Scientist: An arginine of the bacterial protein NtpR sits amid the binder's polar side chains, just beside a hydrophobic patch.

The target, NtpR, is: MIKRMLDLDKPVLAVCRGIQILNIAMDGDMYQDIYTQIDRSLLQHSQNAPLGHGSHFVEVTADSLLHRLTGMDTLRVNSRHHQANRRVKAPLKTSGLASDMIIEAVESEAHRFVLGLQWHPENMLTSGDEASRQIYNGFIEACKSQS

The starting 94-residue minibinder is: PEFDLNSPADVDRAIDYIVRAQERGGGDAIPLPLPDGVESASELSEEDLEEARRLLRLQRERAGEPPGTIPLMFTSVDSNGILRLEPLTLVDNQ

Modelled complex:
């Protein structure tokens, strides 16, 4: 189903669990628990603060869809997860990384609008975050142009 | 609900609808386009729905989680620029 939707170049925006579903649908894999499976020190990816608040930074890949939407090299994002993508396979590529190398964004280089985000932009948008607004506007514009 | 994407006010309302659905589902309400030749989520074949359920089951297994539900939101846009958003919650019955 998802692969066929991508073959039609239809817009996809997948957040939180959705980025993991997208990656698995494209034959990637994931960590069940980053803290037990990764031997290095990690950021706190399960914040206690309300989700309207950004708790850590994501480095945005130059020339990516995420960069074009936001105009930002670095985003401050919320975080509430202990699973994460591990292997991302073409046509998906990583377009956002935390400083501890946890994958925070993926996109498709072969499609107009396929974007996955590990954080919760919906809660940040309702708190006035401009980058989140640009992401949702971009998704709607992609929906409009497919008609 | 339906939204006229040629109307800036309706674009804002569509985003608000998606965001509110995602807030209720904890971020799980995934906007997915309908397949070609399907005009409504009610017209999805059992084969398509079962494939979606298998994908949900696989993700939950890889996450180390029990079977559960996932709220989806099917999207379609007609030739007049009308966006239709149709919520559908899938249940993994195993």
């Amino acid at each position: 189903m998802i692969k066929r939707m991508l073959d039609l170049d239809k817009p996809v925006l997948a957040v939180c669990r959705g980025i993991q579903i997208l990656n698995i649908a494209m034959d990637g894999d994931m960590y069940q628990d980053i803290y037990t499976q990764i031997d290095r020190s990690l950021l706190q990816h399960s914040q206690n603060a309300p989700l309207g608040h950004g708790s850590h930074f994501v480095e945005v890949t130059a020339d990516s869809l995420l960069h074009r939407l936001t105009g930002m090299d670095t985003l401050r994002v919320n975080s509430r997860h202990h699973q994460a993508n591990r292997r991302v396979k073409a046509p998906l590529k990583t377009s956002g990384l935390a400083s501890d190398m946890i994958i925070e964004a993926v996109e498709s280089e072969a499609h107009r609008f396929v974007l996955g985000l590990q954080w919760h932009p919906e809660n940040m948008l309702t708190s006035g975050d401009e980058a989140s607004r640009q992401i949702y506007n971009g998704f709607i514009e992609a929906c409009k142009s497919q008609s | 609900p339906e939204f006229d994407l040629n109307s800036p006010a309706d674009v804002d309302r569509a985003i608000d609808y998606i965001v509110r659905a995602q807030e209720r589902g904890g971020g799980d309400a995934i906007p997915l386009p309908l397949p070609d030749g399907v005009e409504s989520a009610s017209e999805l074949s059992e084969e398509d729905l079962e494939e979606a359920r298998r994908l949900l089951r696989l993700q939950r297994e890889r996450a180390g989680e029990p079977p559960g539900t996932i709220p989806l939101m099917f999207t379609s846009v007609d030739s007049n620029g009308i966006l239709r958003l149709e919520p559908l919650t899938l249940v993994d019955n195993q």

How are its variants judged?

Colleague: Every structure and outcome is computed, with nothing measured in a laboratory. Each variant is compared with the reference, the best design so far, and all replacements are in the binder.

Scientist: What does P31->L do, in strand 2?

Colleague: The modelled interaction gets stronger, and this becomes the reference. Leucine keeps proline's contact with target F139 and adds a backbone hydrogen bond to target L13. Proline has no amide hydrogen, so replacing it probably lets the strands pair better.

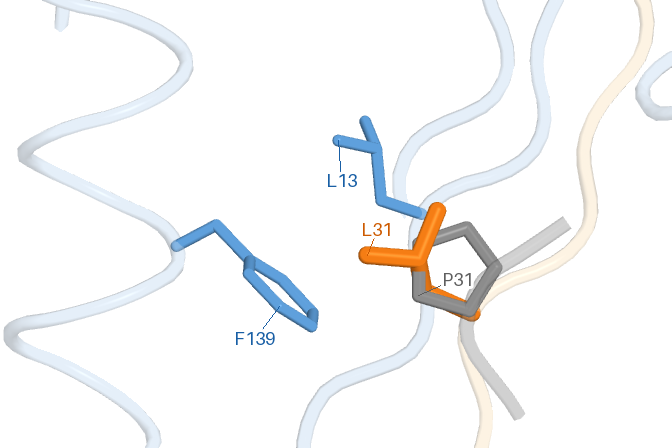
P31->L beside target L13 and F139, with the old side chain gray, the new one orange and target residues blue. These views use one predicted model apiece and draw its polar contacts as dashes; the description keeps to bonds found in a majority of the models.

Scientist: And I15->K/E65->L?

Colleague: It ties in silico, so the reference stays. In helix 1, lysine loses target I140 but hydrogen-bonds to N137. The loop leucine trades a hydrogen bond with target Q83 for packing against R17.

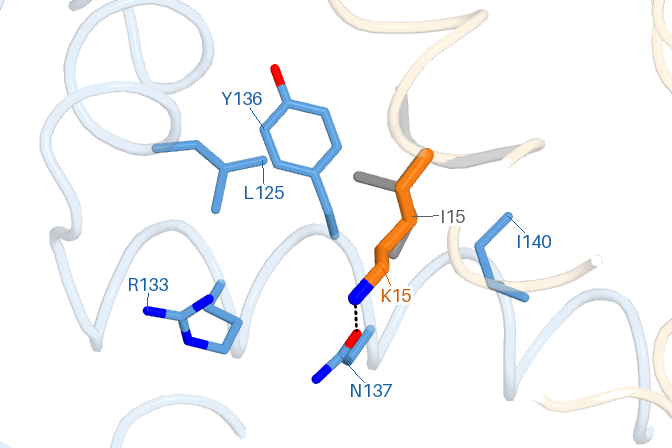
I15->K near target Y136, N137 and I140.

Scientist: What about the loop replacements P35->A/D36->N?

Colleague: The modelled interaction holds steady. Binder position 35 shifts from target M5 to L8, while position 36 leaves L8 and hydrogen-bonds to target K10.

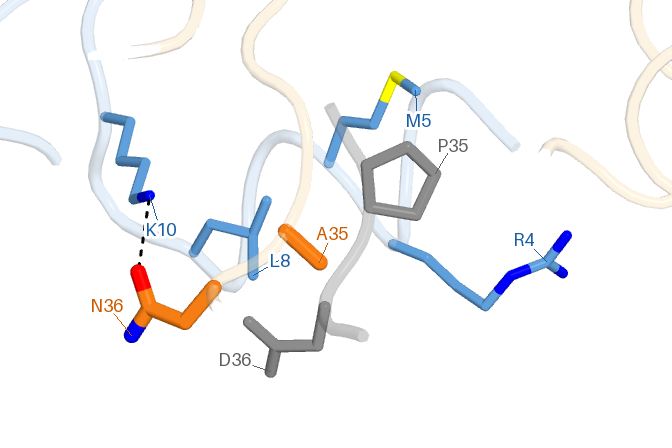
P35->A/D36->N with target R4, M5, L8 and K10.

Scientist: How does Q22->E/R62->Q fare?

Colleague: About level in silico. The helix 1 glutamate keeps the hydrogen bond to target Y136 but faces a like charge at E122. In helix 2, glutamine bonds to the target backbone at M30 instead of G28.

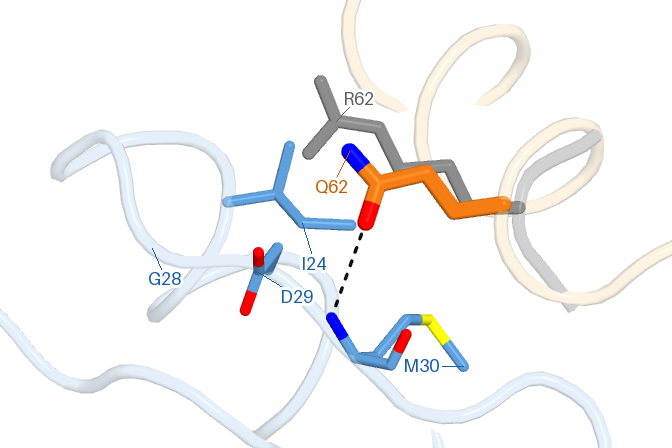
R62->Q beside target I24, G28, D29 and M30.

Scientist: And E51->R, in helix 2?

Colleague: The modelled interaction hardly changes. Contacts with target M1 disappear, and a salt bridge to target R4 becomes a pairing of like charges, suggesting that bridge contributes little.

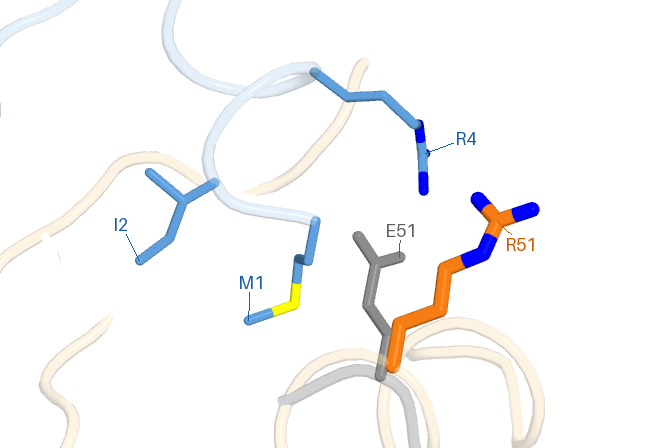
E51->R near target M1, I2 and R4.

Scientist: What happens with P33->G, in strand 2?

Colleague: It matches the reference in silico. Proline rests against target M5, L8 and K10, whereas glycine makes a backbone hydrogen bond with target P11, perhaps compensating for the lost packing.

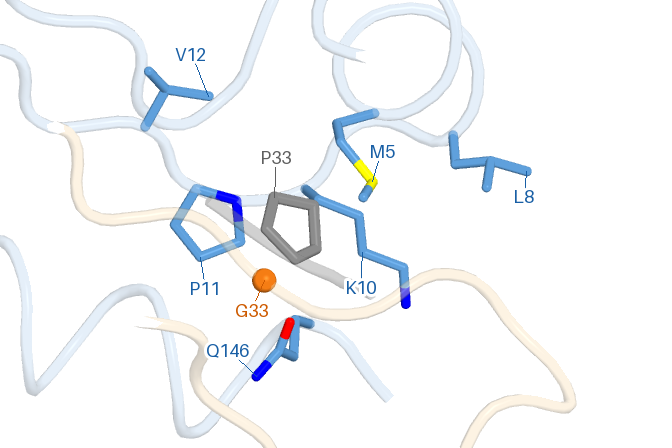
P33->G with target M5, L8, K10 and P11.

Scientist: And L5->F/E65->K, both in loops?

Colleague: Predicted strength stays about the same. Phenylalanine covers target I140, C143 and K144 as leucine does, while lysine loses the hydrogen bond to target Q83 and only grazes it.

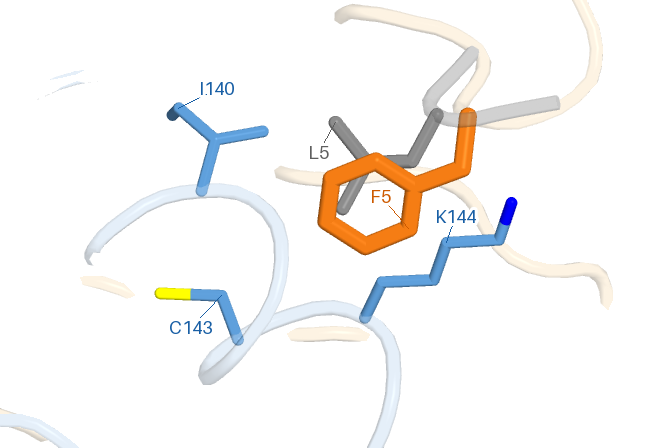
L5->F beside target I140, C143 and K144.

Scientist: What about L5->M alone?

Colleague: Another tie in silico. Methionine meets the same target residues, so this position seems to accept various hydrophobic shapes.

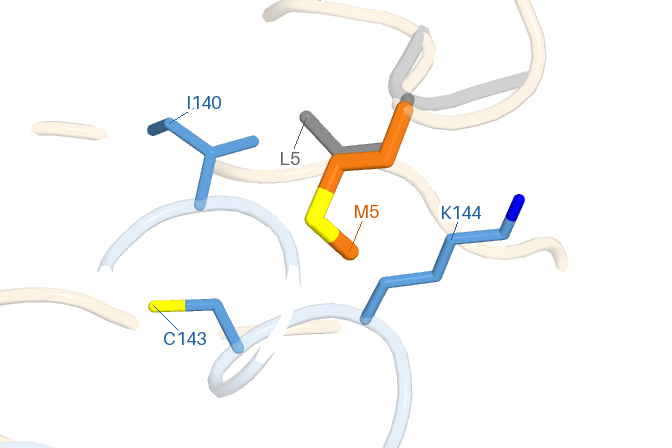
L5->M beside target I140, C143 and K144.

Scientist: How does L34->S/Q59->E do?

Colleague: The modelled interaction gets much weaker, and neither replacement is kept. The loop serine gains a backbone hydrogen bond to target K10, although neighbouring binder residues lose target L8. In helix 2, glutamate retains glutamine's packing against target R17, Q20, I21 and I24, and forms a salt bridge with R17. Those contacts don't explain so large a drop. Burying a charge beside isoleucines may be costly, but neither replacement is tested alone.

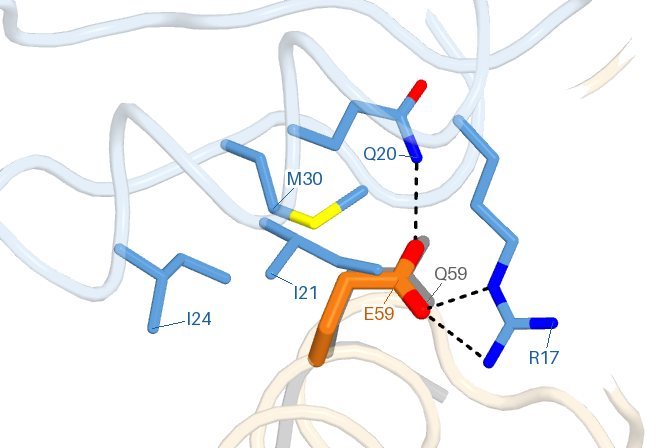
Q59->E among target R17, Q20, I21 and I24.

Scientist: And L55->F, in helix 2?

Colleague: It performs like the reference in silico. The ring keeps target A25 and exchanges I2 for I24, one hydrophobic partner for another.

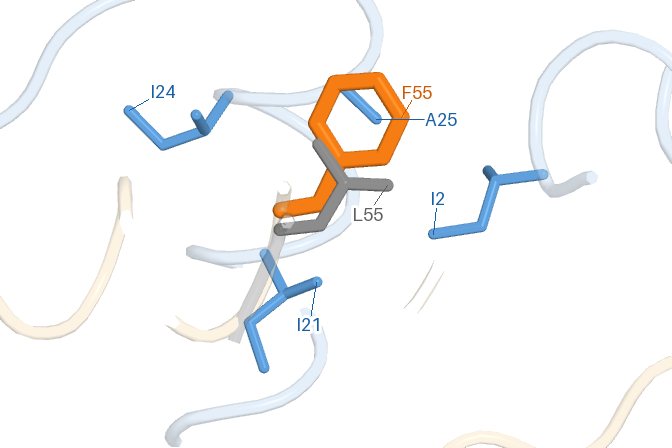
L55->F near target I2, I21, I24 and A25.

Scientist: What does L34->K/I70->L give?

Colleague: It outperforms the reference in silico, and both replacements carry forward. Either side chain at binder position 34 only brushes target M5 and L8, and either at position 70, in strand 3, lies against target I21. Elsewhere, binder D28 gains a salt bridge to target R17, while binder E51 loses its bridge to R4. Subtle repacking is possible, but the contacts offer no clear cause, and neither replacement can take sole credit.

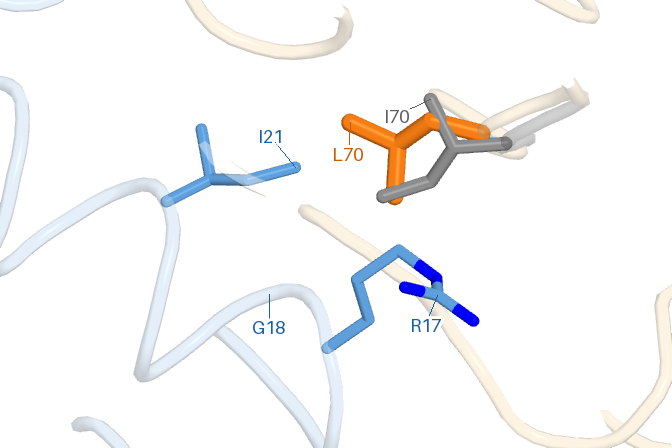
I70->L beside target R17, G18 and I21.

Scientist: And E23->N/E51->R?

Colleague: The modelled interaction is essentially unchanged. Asparagine in helix 1 turns a marginal contact into a hydrogen bond with target N123, while binder position 51 scarcely reaches target M1 either way.

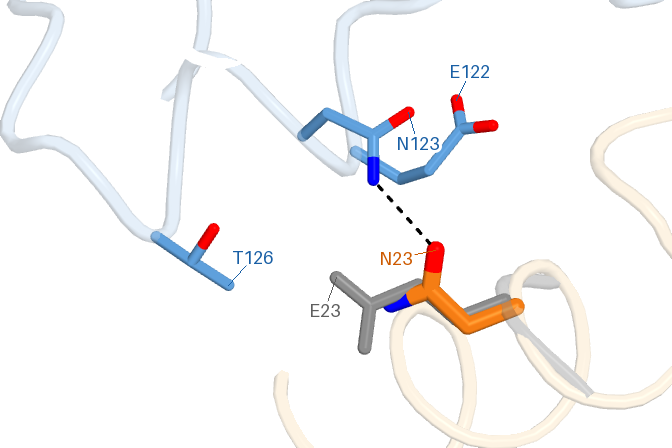
E23->N near target E122, N123 and T126.

Scientist: What about P33->Y?

Colleague: It comes out even in silico. Tyrosine leaves target M5 and L8, keeps K10, and reaches P11, C143 and Q146, with a backbone hydrogen bond to P11.

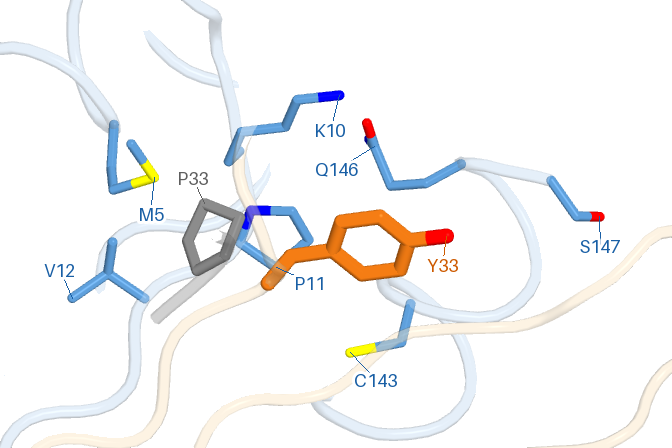
P33->Y with target K10, P11, C143 and Q146.

Scientist: And P33->K/R60->K?

Colleague: That variant underperforms in silico and is dropped. Binder K33 trades proline's packing for the bond to target P11, as the tolerated glycine and tyrosine do, and also bonds to the target backbone at C143 and S145. In helix 2, K60 stays near the like-charged target R17 and now presses against it. Either lysine's charge could be poorly placed, but their effects aren't separated.

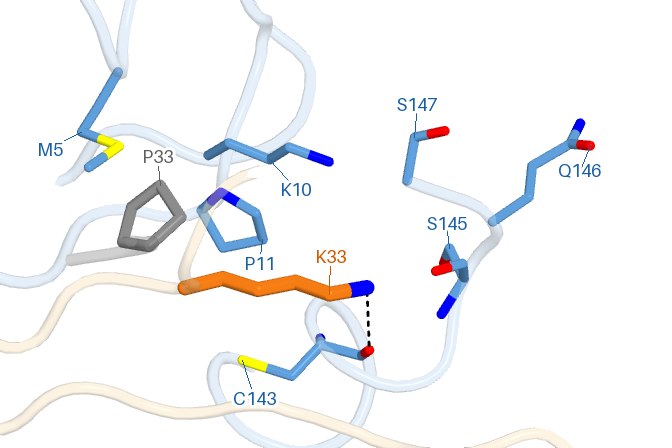
P33->K near target P11, C143 and S145.

Scientist: What does L70->D do?

Colleague: The modelled interaction gets far weaker, so leucine stays. Aspartate loses target I21 and hardly reaches R17, while binder I30 loses target G18 and I21. A short, charged side chain probably disrupts this hydrophobic cluster, and it gains no salt bridge from the nearby arginine.

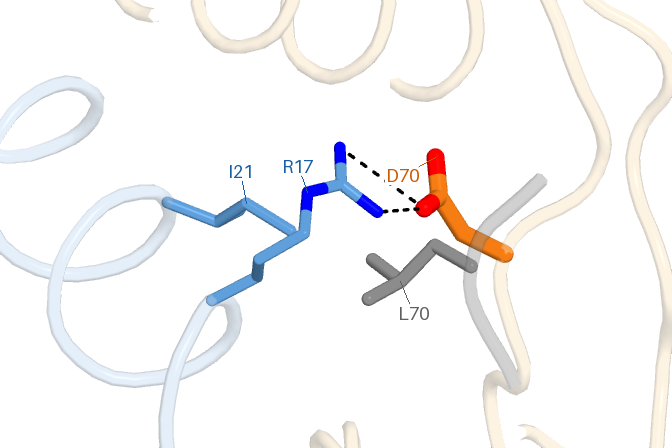
L70->D beside target R17 and I21.

Scientist: And E23->Q/R62->Q?

Colleague: No appreciable difference in silico. Binder position 23 remains at the fringe of target E122, N123 and T126. Binder Q62 again moves the hydrogen bond from target G28 to M30, and adds packing against I24 and D29.

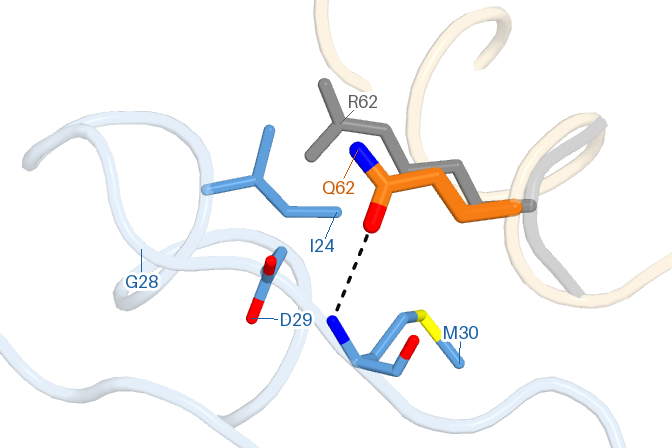
R62->Q with target I24, G28, D29 and M30.

Scientist: Which design is best overall?

Colleague: The one carrying P31->L/L34->K/I70->L, which far outperforms the start in silico.

Its sequence is: PEFDLNSPADVDRAIDYIVRAQERGGGDAILLPKPDGVESASELSEEDLEEARRLLRLQRERAGEPPGTLPLMFTSVDSNGILRLEPLTLVDNQ

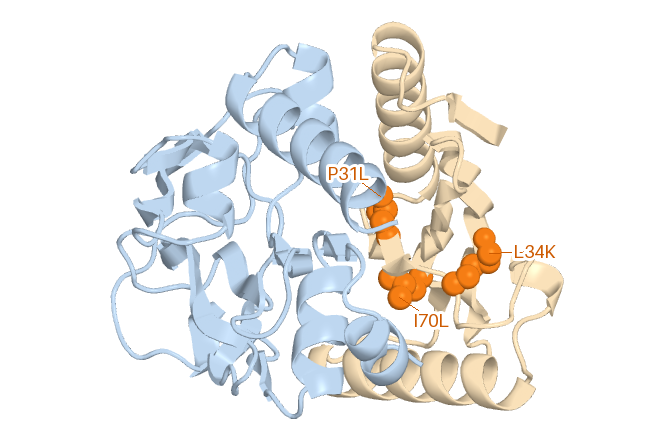
The final complex, with the target pale blue, the binder pale orange and side chains that differ from the start as orange spheres.

Scientist: So what does this target want from a binder?

Colleague: The predictions favor a paired strand with hydrophobic packing on both sides. Binder A29 and L31 bond to the backbone of target V15 and L13, so position 31 appears to need an amide hydrogen, along with a nonpolar side chain for target F139. On one side, binder I30 and L70 cover target I21, with L55 and L58 against target A25 and I24. On the other, binder L5, V11, I15, I18 and V19 cover the patch around target Y136 and I140.

Polar contacts complete the modelled interface. Binder D28 and E65 form salt bridges with target R17, though E65 appears replaceable. Binder Q59 hydrogen-bonds to target R17 and Q20, and binder Q22 to target E122 and Y136. Binder positions 5, 23, 51 and 62 tolerate change, and an extra hydrogen bond alone doesn't ensure a predicted gain.

The predictions argue against proline at binder position 31 and, strongly, against aspartate at 70. They also disfavor L34->S/Q59->E and P33->K/R60->K as pairs, so the cautious choice is to keep position 59 neutral and avoid lysine at 33 and 60 together.